# Side-chain recognition between a nanobody and an ArsR regulator

The target was a bacterial ArsR family transcriptional regulator.

Target sequence: MAKALDPHCRAFQSAIDLLARPWTGLILGLLQGGPLRFSELEERAQGVGAKTLSARLKELEARDVVARHVEAGPPVRVRYALTPRGQAFEGVAAAIERWGRVLVAEEAGPRAKTR

Starting nanobody, numbered sequentially along the chain: QVQLQESGGGLVAAGGSLRLSCAASGNTDSIYYEGWYRQAPGKERELVASINTGGRAFYADSVKGRFTISRDNAKNTVYLAMASLKPEDTAVYYCAAATRERSTGGNHSYKVTMYWGQGTQVTVSS

Backbone model:
């Protein structure tokens, strides 16, 4: 069922569909800090398997959100980086982090002892 | 086409502080990312801290709260202030910059290139 409220429903849904793929938001968030090798992404996204990480990176490359490049120098290395389209996610990433902190903080309840 | 020069490394006691500097020169207008990486013996080079053109800083978990990255745009210089240093911070520290240039091949829109400084040794004694 299409949403009845918003003429921007397709754009919103496209963004949601991208982020709904497991690990995608975390990968984009990690790359906000600059280019990373596959092994660095795998280590920082603890719990993602290499097959899943590879698939997500290929999906993001196909959407021109992530670029893969060969780094000059000894030794030659491959790194993943955000394109300008991918970098535009920065404001969304910040908002998600802020909301996530609210969700985690609510479990500590300041009034646990008042009763 | 970007040259990076680090300075400020050295030997320091555990709990001490150091400030690293990285001056960028050459074709700096296309830099979108600058940062510090480190490499301990026998390990891969790892990201420590970075800063984007908007001034937003990013840190590895192992250094959060102890290290601060900053940028002086007038001098094209990035700093890494390191406090509460631990022996496990011992490494060669490399300044890095990434540029993006429009690509003419295939469906990919950009080519990203990383540039590196020569590195500066930081040694933290116990």
């Amino acid at each position: 069922m299409a949403k009845a409220l918003d003429p921007h429903c397709r754009a919103f849904q496209s963004a949601i569909d991208l982020l709904a793929r497991p690990w995608t938001g975390l990968i984009l968030g990690l790359l906000q800090g600059g280019p990373l090798r596959f092994s660095e992404l795998e280590e920082r996204a603890q719990g993602v398997g290499a097959k899943t990480l590879s698939a997500r990176l290929k999906e993001l490359e196909a959407r021109d959100v992530v670029a893969r490049h060969v780094e000059a120098g000894p030794p030659v290395r491959v790194r993943y980086a955000l394109t300008p389209r991918g970098q535009a996610f920065e404001g969304v990433a910040a908002a998600i982090e802020r909301w996530g902190r609210v969700l985690v903080a609510e479990e500590a309840g300041p009034r646990a002892k008042t009763r | 086409q970007v040259q990076l020069q680090e300075s400020g490394g050295g030997l320091v006691a555990a709990g001490g502080s150091l400030r690293l500097s990285c001056a960028a020169s050459g074709n700096t207008d296309s830099i979108y990312y600058e940062g510090w990486y480190r490499q301990a013996p026998g390990k891969e080079r790892e990201l420590v801290a970075s800063i984007n053109t908007g001034g937003r800083a990013f840190y590895a978990d192992s250094v959060k709260g102890r290290f601060t990255i900053s940028r002086d745009n007038a001098k094209n210089t990035v700093y890494l202030a390191m406090a509460s240093l631990k022996p496990e911070d011992t490494a060669v520290y490399y300044c890095a910059a990434a540029t993006r240039e429009r690509s003419t091949g295939g469906n990919h829109s950009y080519k990203v290139t990383m540039y590196w400084g020569q590195g500066t040794q930081v040694t933290v004694s116990s």

All structures and binding outcomes here were predicted by computer, not measured.

## Variant 1

The CDR1 mutation p.Tyr33Phe left predicted binding essentially unchanged and was not retained. Both rings rested against the target's Gly33–Gly34–Pro35 loop, suggesting that the tyrosine hydroxyl contributed little.

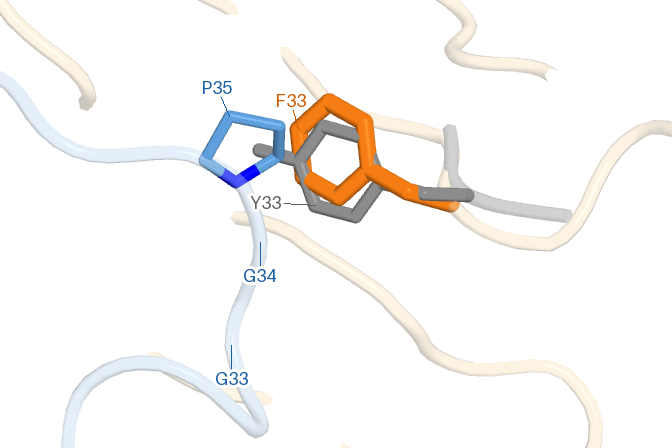
Binder mutation p.Tyr33Phe beside target Gly33, Gly34 and Pro35, with the old side chain gray, the new one orange and target residues blue. Throughout, dashed lines are the polar contacts of just the one model drawn; the text counts only contacts that most of the models share.

## Variant 2

With p.Arg56Asn and p.Phe58His in CDR2, predicted binding was weaker. The arginine had formed salt bridges with target Glu90 and Glu97, while the phenylalanine had covered target Gln32 and Gly33. Losing either the charge or the hydrophobic ring could have mattered, but the variant could not be placed reliably, so its contacts were unknown.

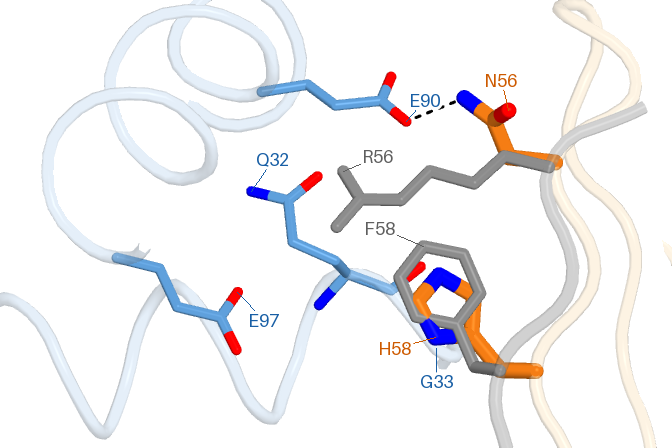
Mutations p.Arg56Asn and p.Phe58His with target Gln32, Gly33, Glu90 and Glu97.

## Variant 3

On its own, p.Phe58Leu was computed to be unfavorable. The binding geometry was again uncertain. Since leucine is also hydrophobic, the flat face of phenylalanine may have been what suited target Gly33, where the lack of a side chain exposes the backbone.

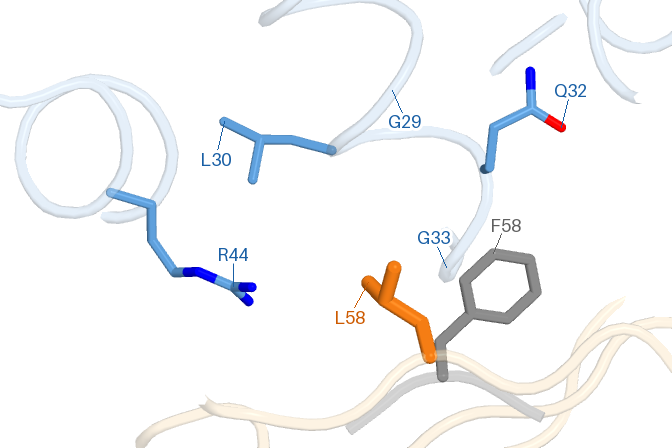
Mutation p.Phe58Leu with target Gln32, Gly33 and nearby residues.

## Variant 4

Combining p.Tyr33Trp in CDR1 with p.Arg100Tyr in CDR3 made predicted binding much stronger, and this became the best design so far. Tryptophan kept the loop contacts and added a hydrogen bond to the backbone of target Gly33, as its indole NH allows.

Binder Arg100 had hydrogen-bonded to target Gln87 and the Leu82 backbone. Tyrosine instead bonded to target Asp64 and lay against Thr83 and Pro84, while the binder's Tyr32 took over the Leu82 bond. Neither mutation could be credited separately.

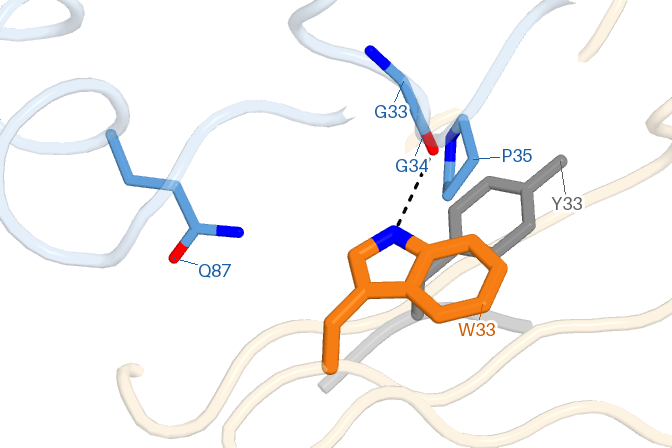
Mutation p.Tyr33Trp with target Gly33, Gly34, Pro35 and Gln87.

## Variant 5

Predicted binding was stronger with p.Asn52Trp and p.Gly54Asn in CDR2 plus p.Met114Leu in CDR3, and all three were carried forward. Where binder Asn52 had only grazed the surface, tryptophan reached target Gln32, Leu82 and Gln87 and hydrogen-bonded to the Gln32 backbone. The new Asn54 brushed target Gln87, and leucine kept methionine's contacts with target Pro35 and His69 but not Arg79. The indole was a plausible, though unproven, source of the gain.

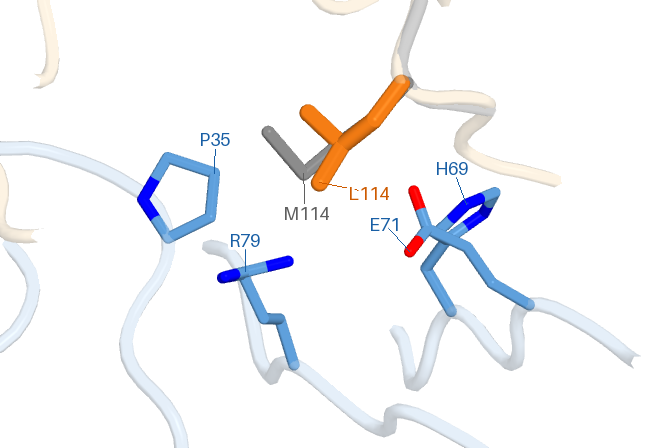
Mutation p.Met114Leu with target Pro35, His69, Glu71 and Arg79.

## Variant 6

The pair p.Tyr32His (CDR1) and p.Leu114Tyr was computed to be highly unfavorable. Histidine still touched target Pro84 but lacked tyrosine's hydrogen bond to the Leu82 backbone. The new Tyr114 met the same target residues as leucine, yet the binder's framework Tyr37 lost its bond to the backbone of target Pro35, perhaps because the bulkier ring shifted the fit.

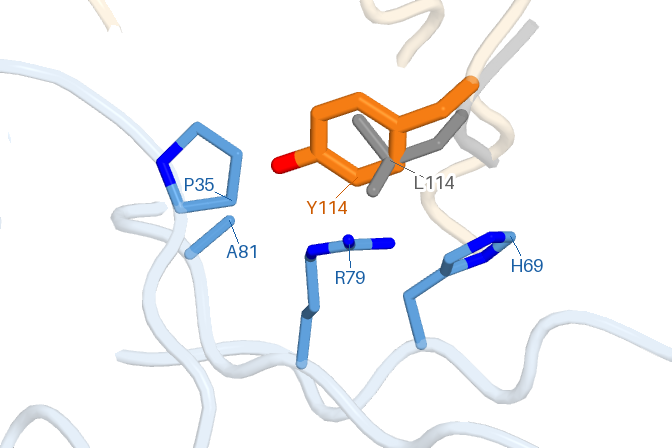
Mutation p.Leu114Tyr with target Pro35, His69, Arg79 and Ala81.

## Variant 7

In CDR2, p.Ser50Asn and p.Asn54Thr gave much weaker predicted binding. Serine's hydrogen bond to the backbone of target Gly33 gave way to an asparagine bond to that of Gln32, and threonine bonded to target Glu90. Meanwhile, binder Trp33 and Arg56 lost their bonds to target Gly33 and Gln32, respectively. The new bonds apparently did not compensate for the disturbed network.

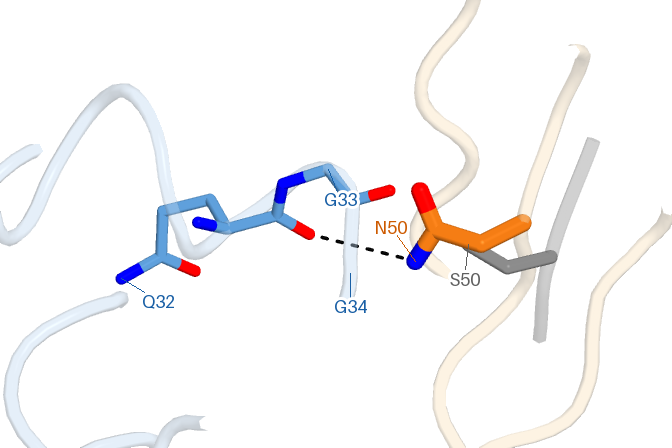
Mutation p.Ser50Asn with target Gln32, Gly33 and Gly34.

## Variant 8

Introducing p.Arg56Ile with p.Leu114Phe weakened predicted binding. Isoleucine stayed against target Glu90 but could not reproduce arginine's hydrogen bond to target Gln32. Phenylalanine gained contact with target Ala81, but the binder's framework Tyr37 and Leu47 lost their hold on the target's glycine–proline loop, which again suggested crowding.

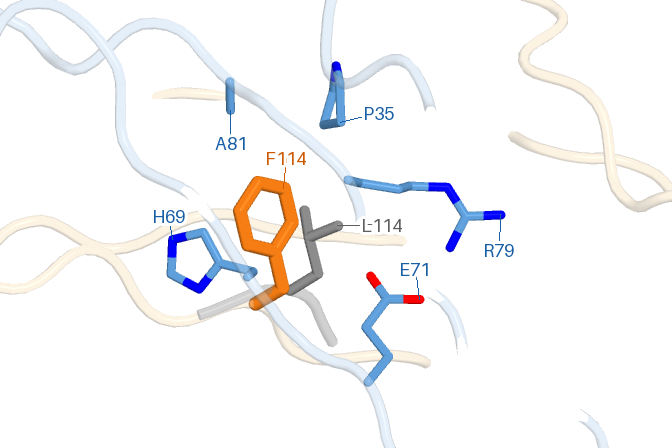
Mutation p.Leu114Phe with target Pro35, His69, Glu71, Arg79 and Ala81.

## Variant 9

The single CDR3 mutation p.Val112Lys was computed to be favorable and joined the best design so far. Valine had touched target Ala67 and made a backbone hydrogen bond to His69. Lysine lost that bond but kept the Ala67 contact and formed a salt bridge with target Asp64. A long chain ending in a positive charge probably suited this pairing of a small nonpolar residue and an acid.

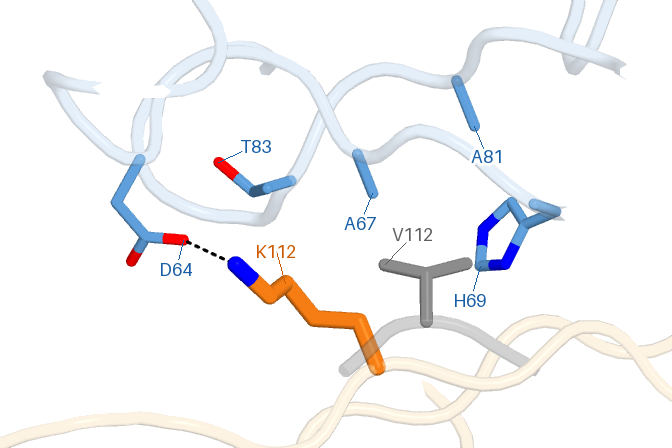
Mutation p.Val112Lys with target Asp64, Ala67, His69, Ala81 and Thr83.

## Variant 10

When p.Tyr32Phe accompanied p.Trp52Thr, predicted binding was far weaker. Phenylalanine preserved the contacts along target Leu82 to Pro84 but had no hydroxyl to bond to the backbone. Threonine only skimmed target Gln32 and Glu90, giving up tryptophan's broad coverage and backbone bond. Either loss could have contributed.

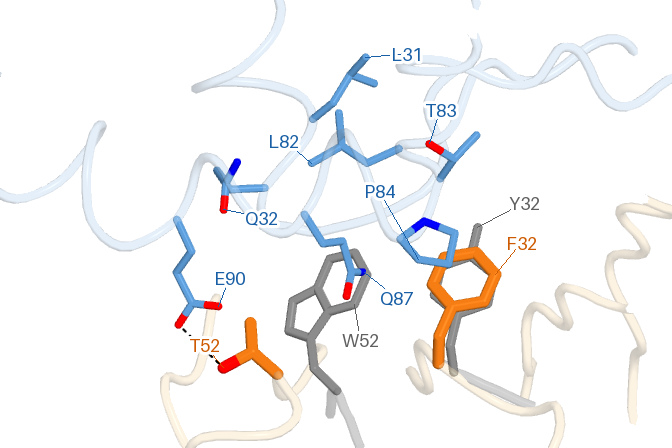
Mutations p.Tyr32Phe and p.Trp52Thr with target residues including Gln32, Leu82, Pro84 and Glu90.

## Variant 11

Two CDR3 mutations, p.Ala98Leu and p.Ser109Arg, strengthened predicted binding and were both kept. Alanine had made no persistent contact in the preceding design, whereas leucine reached target Pro35, His69 and Ala81. Neither residue at binder position 109 engaged the target steadily, so filling space with leucine was the likelier explanation, although it was not tested alone.

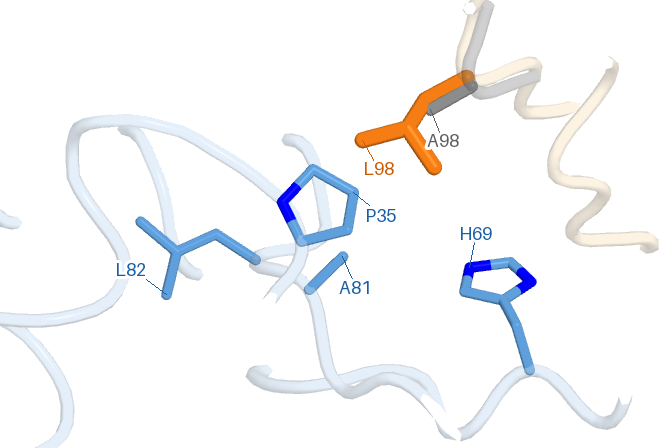
Mutation p.Ala98Leu with target Pro35, His69, Ala81 and Leu82.

## Variant 12

Together, p.Leu98Tyr and p.Leu114Ala were computed to be strongly unfavorable. Tyrosine touched the same target residues as leucine, while alanine lost target Pro35 and scarcely reached His69. Binder Trp33 and Tyr37 also lost their hydrogen bonds to the target loop. Enlarging one side chain apparently could not make up for shrinking the other.

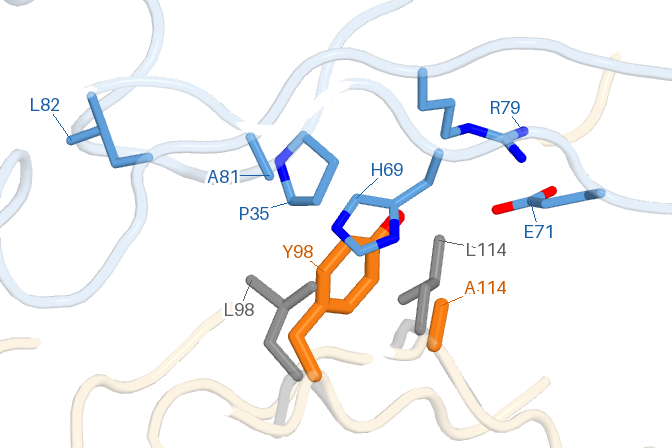
Mutations p.Leu98Tyr and p.Leu114Ala with target residues including Pro35, His69 and Ala81.

## Variant 13

Predicted binding became much weaker with p.Phe58Asn and p.Leu114Tyr. Asparagine remained against target Gly33 and added a hydrogen bond to the Gln32 backbone, and tyrosine extended to target Arg79. However, binder Trp33 and Tyr37 again lost their bonds to the loop. The Tyr37 loss had now accompanied every aromatic residue tried at binder position 114, always alongside another mutation.

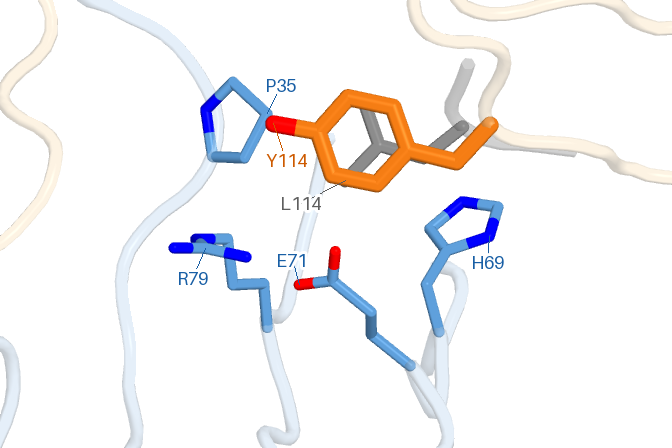
Mutation p.Leu114Tyr with target Pro35, His69, Glu71 and Arg79.

## Variant 14

Tested alone, p.Tyr32Gln greatly weakened predicted binding. Tyrosine had bonded to the backbone of target Leu82 and rested on Thr83 and Pro84; glutamine made no lasting contact. Binder Tyr100 also lost target Asp64, suggesting that the ring at position 32 helped position it.

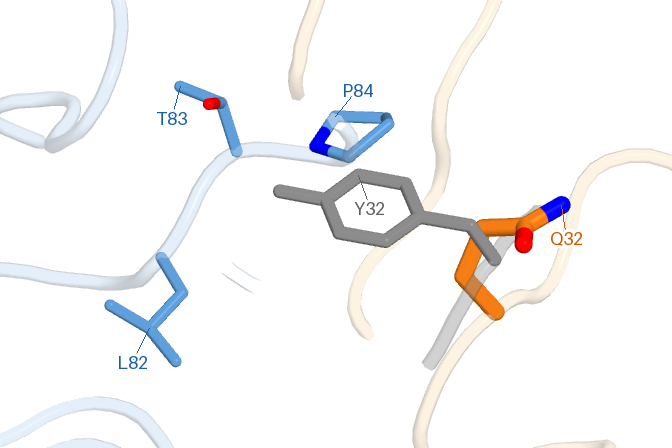
Mutation p.Tyr32Gln with target Leu82, Thr83 and Pro84.

## Variant 15

The combination of p.Tyr32Leu and p.Arg56Lys was computed to be very unfavorable. Leucine retained only target Pro84, and binder Tyr100 again parted from target Asp64. Lysine, despite its charge, reproduced neither arginine's salt bridge with target Glu90 nor its hydrogen bond to Gln32, perhaps for lack of the longer, forked guanidinium end.

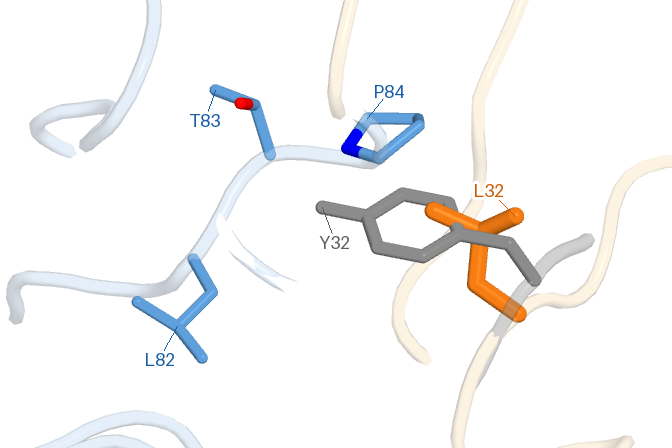
Mutation p.Tyr32Leu with target Leu82, Thr83 and Pro84.

## Variant 16

With p.Thr113Val and p.Leu114Pro in CDR3, predicted binding was substantially weaker. Valine, like threonine, made only marginal contact with target His69. Proline traded target Pro35 for Glu71, and binder Leu98 lost target Ala81. Proline's short reach and constrained backbone may have unsettled the leucine patch.

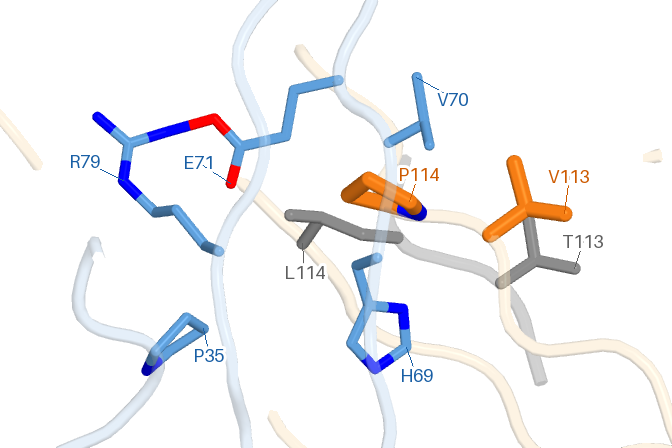
Mutations p.Thr113Val and p.Leu114Pro with target residues including Pro35, His69 and Glu71.

## The final design

Variant 11 was the best overall, with a confidently modelled interface and much stronger predicted binding than the starting nanobody. It carried p.Tyr33Trp, p.Asn52Trp, p.Gly54Asn, p.Ala98Leu, p.Arg100Tyr, p.Ser109Arg, p.Val112Lys and p.Met114Leu.

Final sequence: QVQLQESGGGLVAAGGSLRLSCAASGNTDSIYWEGWYRQAPGKERELVASIWTNGRAFYADSVKGRFTISRDNAKNTVYLAMASLKPEDTAVYYCAALTYERSTGGNHRYKKTLYWGQGTQVTVSS

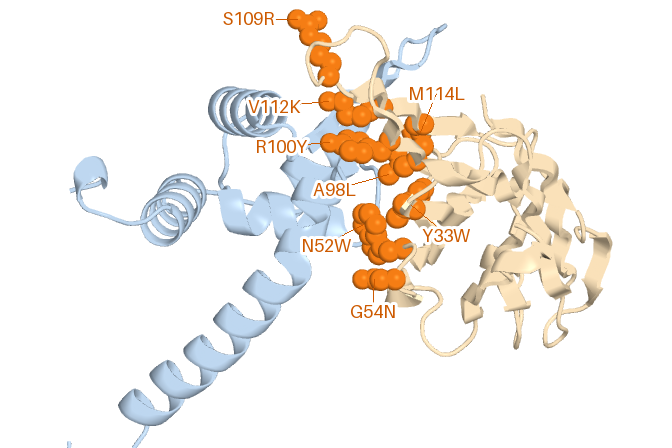
The final complex, with the target pale blue, the binder pale orange and side chains that differ from the start as orange spheres.

## What the predictions favored

The predictions favored side chains that hydrogen-bonded to the target's exposed backbone. Binder Trp33, Tyr37, Ser50 and Trp52 did so along target Gln32 to Pro35, with Phe58 covering Gly33, while binder Tyr32 bonded to target Leu82 and lay against Pro84. Medium-sized aliphatic residues, binder Leu98 and Leu114, suited the surface around target Pro35 and His69. The target's acids called for complementary partners: binder Lys112 and Tyr100 at Asp64, and Arg56 at Glu90.

The predictions argued against replacing binder Tyr32 or Phe58, each costly even as a single mutation. With less certainty, because the mutations came in combination, they also disfavored replacing Arg56, enlarging Ser50, shrinking Trp52, placing tyrosine at 98, or placing an aromatic ring, alanine or proline at 114. Added contacts generally did not help when existing hydrogen bonds to the target's glycine–proline loop were lost.